# Reading the interface between a minibinder and a Listeria nuclease

The starting design is a 63-residue minibinder that lays its second and third helices, and its tail, against a loop-rich patch of the DNA-entry nuclease from Listeria. Every structure and outcome here is computed, not measured in an assay.

Target sequence: MTTPSEKELQKAAAEKQARIDAENAEKERIAKEEQASKEKEAAEQKANEEKEREQQEAQDSAPAQEQGQIKGSYSGIYHVPGSTYYDRTTNVKEWFNTVAEAEAAGYRAPKR

Starting design: SSNGKATEEDFQRMIAEARREKTRESFAAAFDKIPNAAKRSGQKELGQKALNELELLIDELGL

In silico complex, binder last:
């Protein structure tokens, strides 16, 4: 039966501790990189939101957009923003500010 | 039937498929297919007519 000497056991323990220390240092480095990446993503999202807000403010100060939000299709049906098919309605003939204007022009509401 | 150029028959087939299924999902798919086919083949007027027909059909079915 062969057992390691005390010197060999001390060396093995020191090597194990050094490996553990290196693993812990690597985990800490990875965690810092991951947190920095998350912070960068959050900053980019906030910058994008700020940019959207600036574009909206610039549009509000511009005098050119008198076009309404209501779509009057070539089928004679009007669609209001947020309705089921508003985003998919690409066959737009006329735009209106109000439902009353669309109805006066001869458009009708979708049955849904 | 056409090699990369959509025909009236192709658009009518898309509408008929949606009508046969009679679901909001089938009509949503047709709303995507028709503009894509029209754009790919340069058939803007045929695509617009097909969308008009699809829109009226959805309304008649109450979808």
């Amino acid at each position: 039966m062969t057992t390691p000497s005390e010197k060999e056991l001390q060396k093995a323990a020191a090597e194990k501790q050094a490996r553990i220390d290196a693993e812990n240092a690597e985990k800490e480095r990875i965690a810092k990189e991951e947190q920095a990446s998350k912070e960068k993503e959050a900053a980019e999202q906030k910058a994008n939101e700020e940019k959207e807000r600036e574009q909206q403010e610039a549009q509000d100060s511009a005098p050119a957009q008198e076009q309404g939000q209501i779509k009057g299709s070539y089928s004679g049906i009007y669609h209001v923003p947020g309705s089921t098919y508003y985003d998919r309605t690409t066959n737009v003939k006329e735009w209106f500010n109000t439902v009353a204007e669309a109805e006066a022009a001869g458009y009708r509401a979708p049955k849904r | 039937s056409s090699n990369g150029k959509a025909t009236e028959e192709d658009f009518q087939r898309m509408i008929a498929e949606a009508r046969r299924e009679k679901t909001r999902e089938s009509f949503a798919a047709a709303f995507d297919k028709i503009p894509n086919a029209a754009k790919r083949s340069g058939q803007k007027e045929l695509g617009q007519k097909a969308l008009n027909e699809l829109e009226l059909l959805i309304d008649e079915l109450g979808l």

Binder helix 2 faces target Y85 and R88, while helix 3 runs from target Y74 and N91, past S75 and I77, to K111. Below, residues numbered up to 63 are the binder's, and higher numbers are the target's. Each design is compared with the baseline, the best design up to that point.

## E55L

Problem: E55, on helix 3, hydrogen-bonds to target S73, S75, H79 and N91 and rests against I77. What is the net effect of E55L on binding?

Solution: A large predicted loss, so the baseline stays. The design cannot be placed reliably on the target. Leucine's side chain makes no hydrogen bonds, which probably leaves this polar cluster unsatisfied.

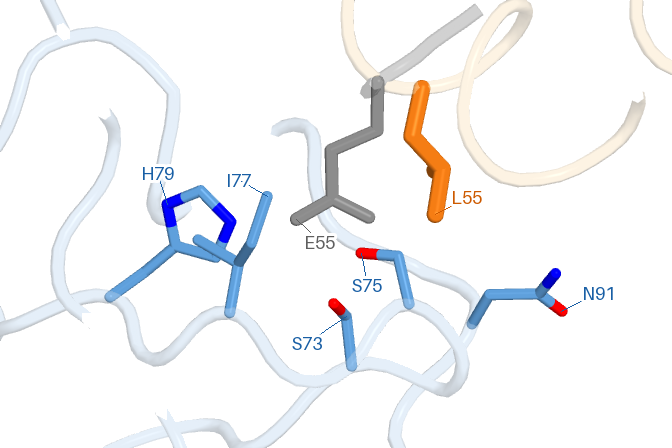
E55L beside target S73, S75, I77, H79 and N91, with the old side chain gray, the new one orange and target residues blue. Throughout, dashed lines are the polar contacts of just the one model drawn; only those that persist from model to model count as bonds in the text.

## F31N, L51K and G62F

Problem: F31 on helix 2 lies against target Y85 and R88, L51 on helix 3 meets N91, and the tail's G62 makes a backbone hydrogen bond to R112. Could these swaps weaken the interaction?

Solution: Yes, the prediction is much weaker binding, and they are dropped. No trustworthy arrangement emerges. Losing the aromatic ring at 31 may matter, but the swaps cannot be judged separately.

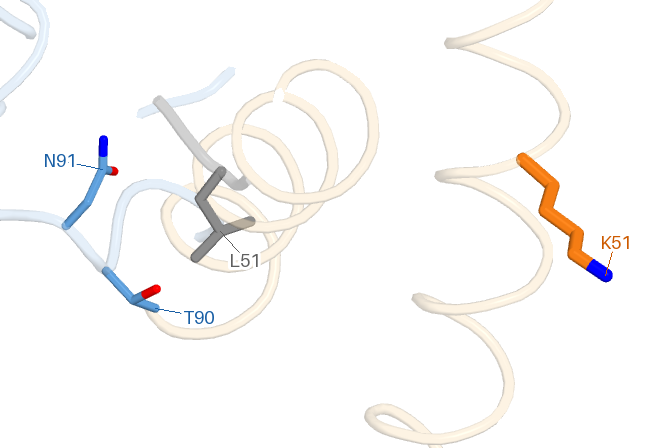
L51K near target T90 and N91, overlaid on the baseline's pose.

## K22P, N52G and I58P

Problem: K22, in a loop, has no lasting target contact. On helix 3, N52 touches target Y74 and hydrogen-bonds with S75 and N91, while I58 leans on Y85. Would these swaps hurt the binder's grip?

Solution: Yes, modelled binding weakens, and the baseline stands. The binder's position becomes uncertain. Glycine and proline both tend to destabilize helices, so helix 3 may be losing its shape as well as its contacts.

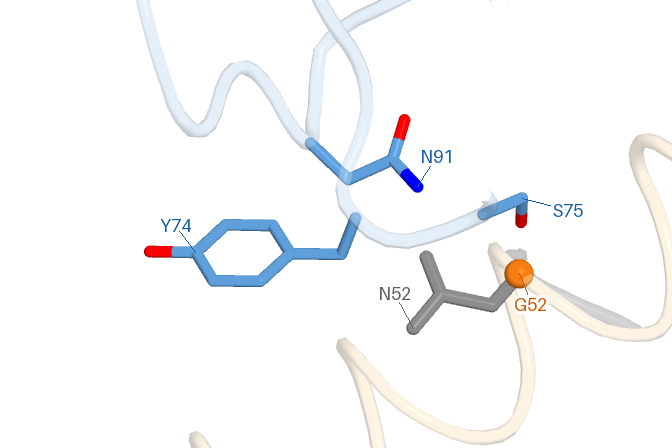
N52G with target Y74, S75 and N91.

## Q48E, L51K and L63I

Problem: Q48 on helix 3 sits against target Y74, L51 meets N91, and the terminal L63 makes backbone hydrogen bonds to Y85 and R112. What do these swaps do to binding overall?

Solution: They bring a large computed loss and are discarded. There is no dependable complex to explain why. L51K has now appeared in two much weaker designs, but never alone, so it is only a suspect.

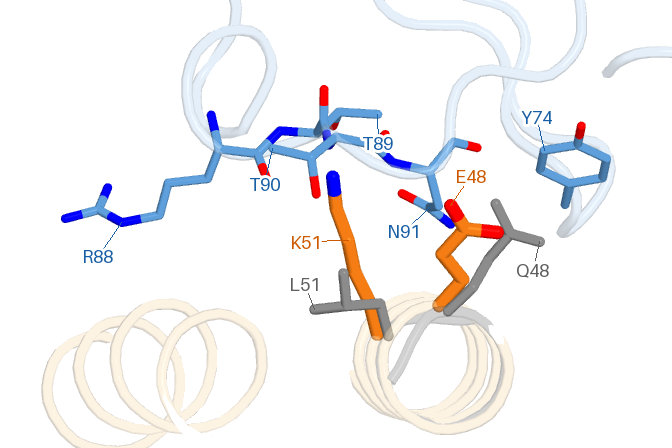
Q48E and L51K, overlaid on the baseline's pose, with target Y74, R88, T89, T90 and N91.

## Q48W, N52L and E55I

Problem: Q48 and N52 both touch target Y74, and N52 and E55 supply hydrogen bonds around S75 and N91. Could these swaps loosen the complex?

Solution: Yes, predicted binding falls sharply, and none is kept. The design finds no clear binding position. As with E55L, hydrophobic side chains seem a poor match for a surface offering hydroxyls and a histidine.

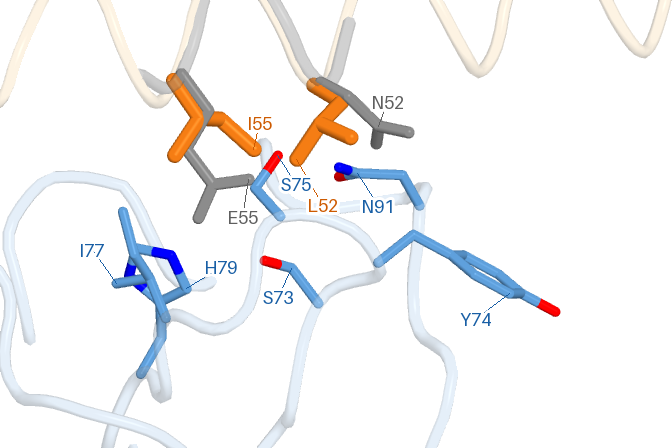
E55I and N52L, overlaid on the baseline's pose, with target S73, Y74, S75, I77, H79 and N91.

## R24Q, F31Y and G62E

Problem: R24 on helix 2 sits near target R112, another positive charge. F31 contacts Y85 and R88, and G62 has its backbone bond to R112. Would these swaps hurt the grip?

Solution: No, they are predicted to improve it, and this design becomes the baseline. Q24 grazes target T84 and Y85, Y31 keeps the ring's contacts, and E62 lies against K111. Relief of charge repulsion is a plausible reason, though any of the swaps may contribute.

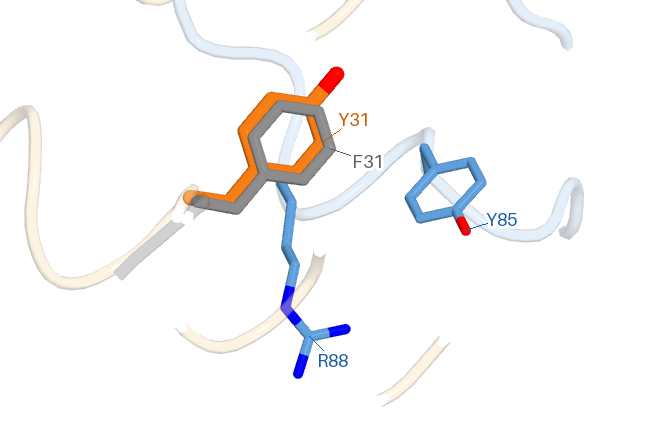
F31Y with target Y85 and R88.

## Y31E

Problem: Y31 rests against target Y85 and R88. What is the net effect of Y31E?

Solution: A net loss in predicted binding, so tyrosine stays. E31 forms a salt bridge with R88 but gives up Y85, and binder L51 loses target N91. A charge pair apparently cannot replace a broad ring that covers both target side chains.

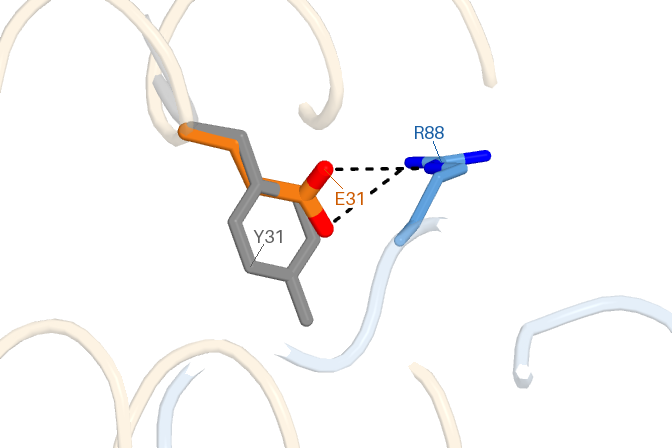
Y31E with target R88, the old binder overlaid on the new pose.

## Q48R, E55D and D59S

Problem: Q48 touches target Y74, and E55 bonds into the polar cluster. D59, a helical turn further on, contacts I77 and P110, forms a salt bridge with R108 and hydrogen-bonds to the K111 backbone. Could these swaps weaken the interaction?

Solution: Yes, severely in the prediction, and the baseline holds. No reliable pose results. Aspartate may be too short to do the job of E55, and serine removes the acid at 59, but neither effect is isolated.

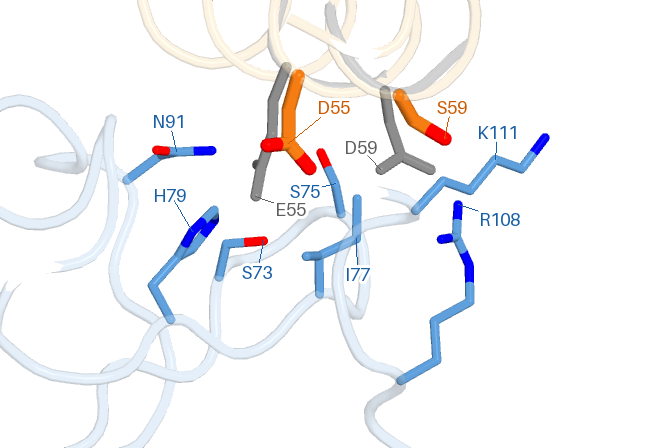
E55D and D59S, overlaid on the baseline's pose, with target S73, S75, I77, H79, N91, R108 and K111.

## F27V, A28L and Q48N

Problem: On helix 2, F27 only brushes target Y85 and A28 meets R88. Q48 lies against Y74. Would these swaps cost the binder some grip?

Solution: No, modelled binding improves, and all three enter the baseline. V27 settles against Y85, L28 reaches both Y85 and R88, and N48 contacts N91, although L51 loses its contact with N91 and E55 its hydrogen bond there. Better hydrophobic packing around Y85 may outweigh those losses.

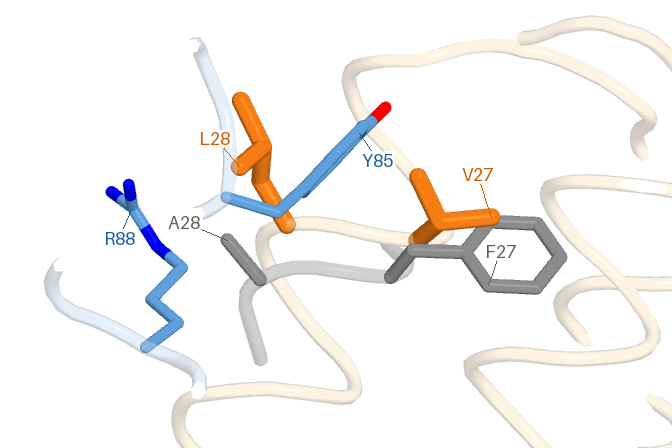
A28L and F27V with target Y85 and R88.

## L28F, N48D and D59L

Problem: L28 covers target Y85 and R88, N48 touches N91, and D59 engages I77, R108 and K111. Where do these swaps leave binding?

Solution: Far weaker, by prediction, so they are set aside. The complex is too uncertain to read. Leucine cannot make the polar bonds of D59, a likely cost, though the other swaps may share the blame.

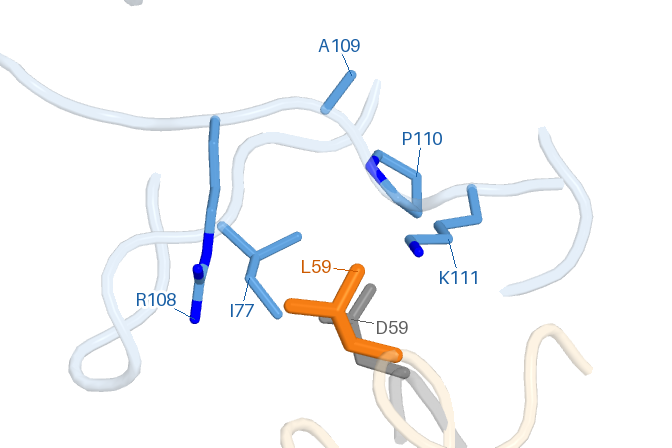
D59L with target I77, R108, A109, P110 and K111.

## P35I

Problem: P35, in helix 2, makes no consistent contact with the target. Could P35I weaken the interaction?

Solution: Unlikely; it is expected to strengthen it, and it joins the baseline. I35 lightly touches target R88 and T90, and binder D32 gains a salt bridge with R88. Replacing proline may let the helix present its neighboring side chains better.

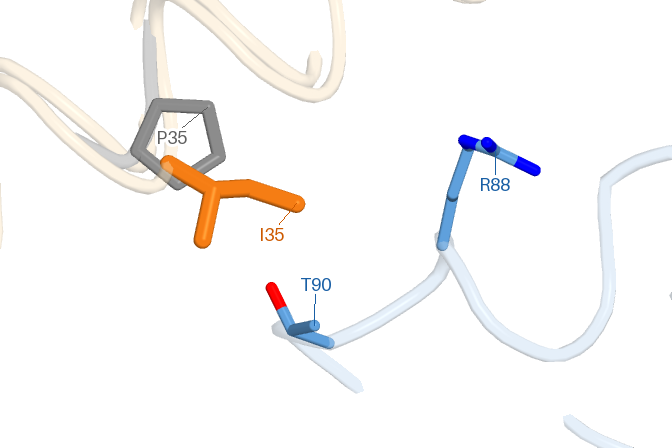
P35I with target R88 and T90.

## E55M, I58A and D59E

Problem: E55 hydrogen-bonds to target S73, S75 and H79, I58 leans on Y85, and D59 holds R108 and K111. Would these swaps hurt the grip?

Solution: Yes, computed binding drops steeply, and the baseline is unchanged. The binder shifts: E59 takes over the polar cluster, M55 moves against Y85 and R88, and A58 still meets Y85. Despite some new contacts elsewhere, Y31 loses Y85, D32 loses R88 and N48 loses N91. The cluster seems to recruit another glutamate at the expense of the wider fit.

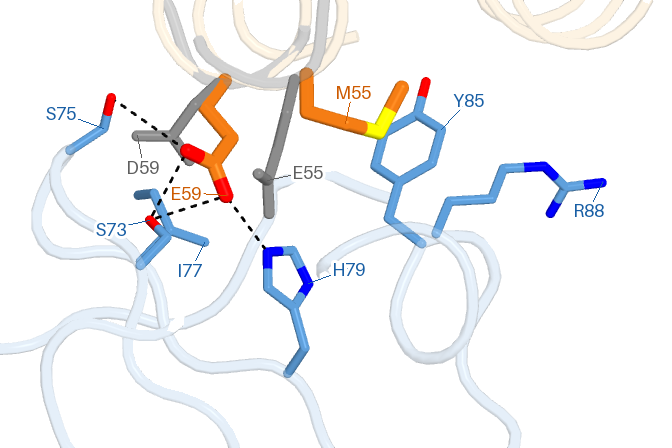
D59E and E55M with target S73, S75, I77, H79, Y85 and R88, the old binder overlaid on the new pose.

## Q24F

Problem: Q24 now rests against target T84. What is the net effect of Q24F?

Solution: A large predicted loss, so glutamine stays. F24 touches T84 and R112, and helix 3 gains contacts with Y85, but V27 loses Y85 and Y31 loses both Y85 and R88. The bulky ring may pry helix 2 from its seat.

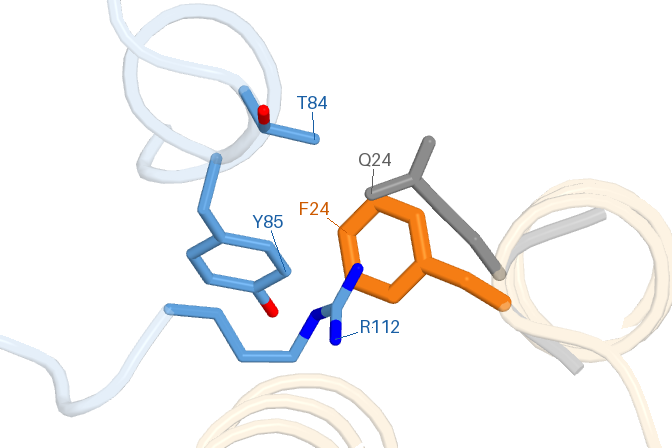
Q24F with target T84, Y85 and R112.

## N52T

Problem: N52 now hydrogen-bonds to the backbone and side chain of target S75. Could N52T weaken the interaction?

Solution: Unlikely; predicted binding stays similar, and the baseline keeps N52. T52 has a backbone bond with S75, touches Y74 and hydrogen-bonds to N91, while N48, L51 and E55 gain contacts nearby. The added contacts do not explain the flat result.

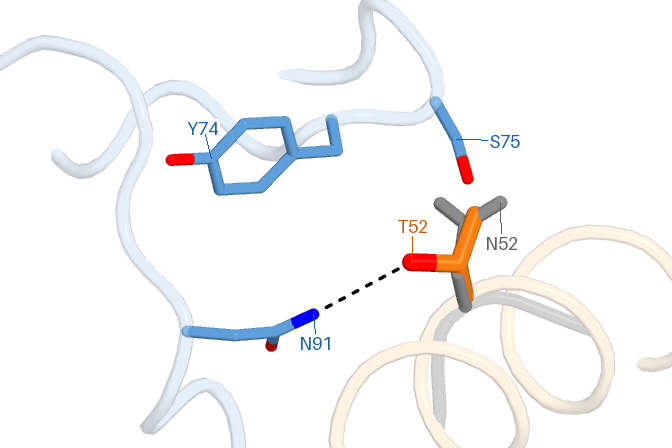
N52T with target Y74, S75 and N91.

## N52T and I58A

Problem: N52 bonds to target S75, and I58 lies against Y85. Would this pair of swaps hurt the grip?

Solution: No, modelled binding improves, and both are carried forward. T52 only skims Y74 and S75, and A58 still touches Y85. Since N52T alone changes little, the gain points to I58A, at least alongside T52. Small, helix-favoring alanine may ease the fit around Y85, provided the flanking acids remain in place.

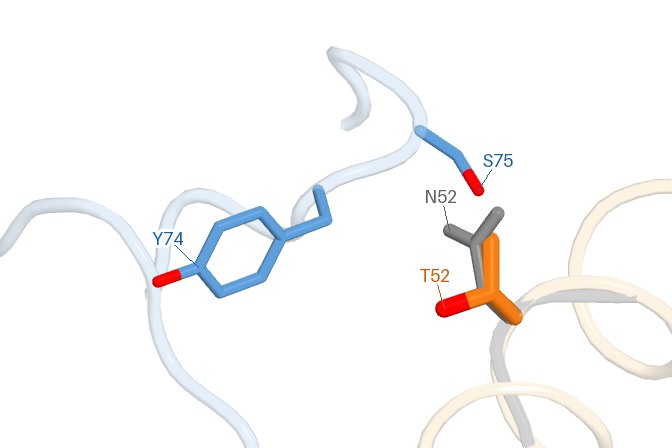
N52T with target Y74 and S75.

## D32T, A58E and L63M

Problem: D32 pairs with target R88, A58 touches Y85, and L63 makes a backbone hydrogen bond to Y85. What is the net effect of these swaps?

Solution: A large loss in computed binding, and they are dropped. The binder has no well-defined placement. Removing the salt bridge and crowding a charge against Y85 are both plausible causes.

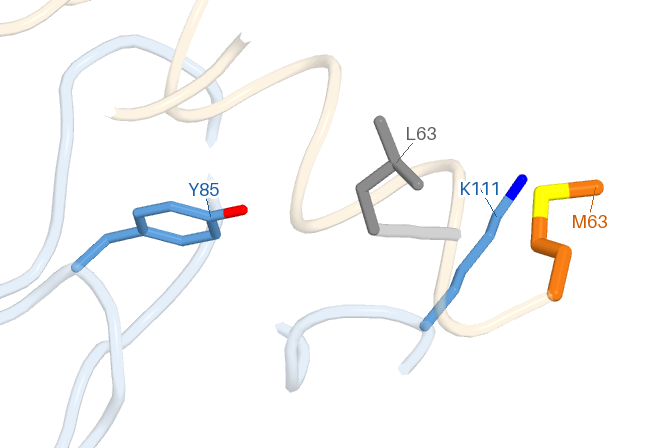
L63M, overlaid on the baseline's pose, with target Y85 and K111.

## D59E

Problem: D59 touches target I77 and K111, bonds to the K111 backbone and pairs with R108. Could D59E weaken the interaction?

Solution: Unlikely; binding is expected to hold steady, and the baseline keeps D59. E59 loses the salt bridge but retains the other contacts and adds P110. This suggests that the backbone bond and packing can suffice without R108.

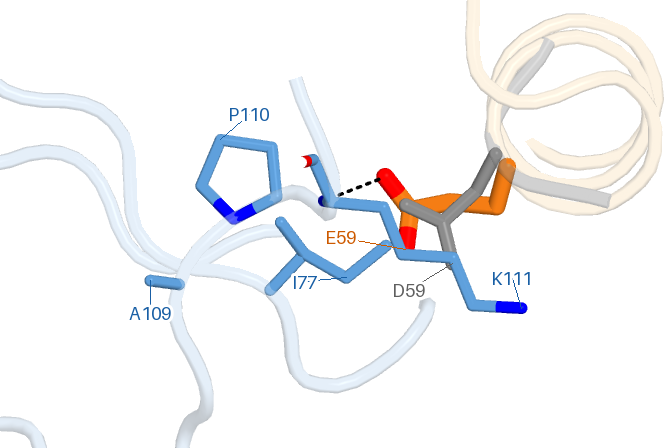
D59E with target I77, A109, P110 and K111, the old binder overlaid on the new pose.

## The best design and what the target wants

The best design carries R24Q, F27V, A28L, F31Y, P35I, Q48N, N52T, I58A and G62E. It is predicted to bind far better than the start, with a confidently modelled interface.

Final sequence: SSNGKATEEDFQRMIAEARREKTQESVLAAYDKIINAAKRSGQKELGNKALTELELLADELEL

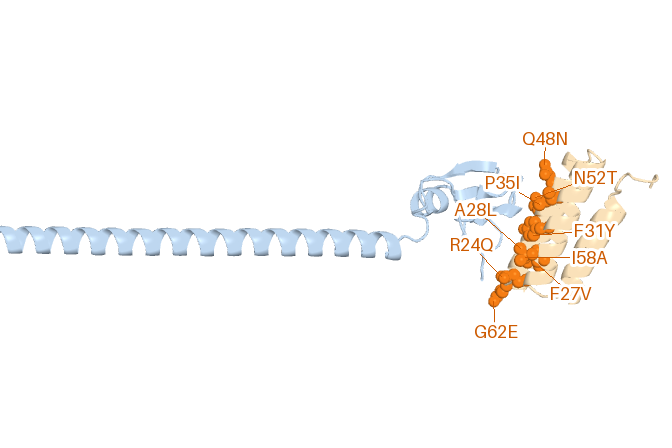
The whole final complex, with the target pale blue, the binder pale orange and side chains that differ from the start as orange spheres.

The predictions favor two acidic anchors on binder helix 3. Position 55 wants glutamate, hydrogen-bonded to target S73, S75 and H79. Position 59 accepts aspartate or glutamate, resting on target I77 and bonding to the K111 backbone. Between them, alanine suits 58, at least with threonine at 52.

On helix 2, they favor a largely hydrophobic face over target Y85 and R88: an aromatic ring at 31 and aliphatic side chains at 27, 28 and 35, with D32 pairing with R88. Neutral glutamine fits at 24. Support for Q24, V27 and L28 comes mainly from combined swaps.

They argue against a hydrophobic residue at 55, trading the ring at 31 for an acid, and phenylalanine at 24. Less certainly, because these swaps never appear alone, they also disfavor losing the acid at 59, lysine at 51, glutamate at 58, and glycine or proline within helix 3.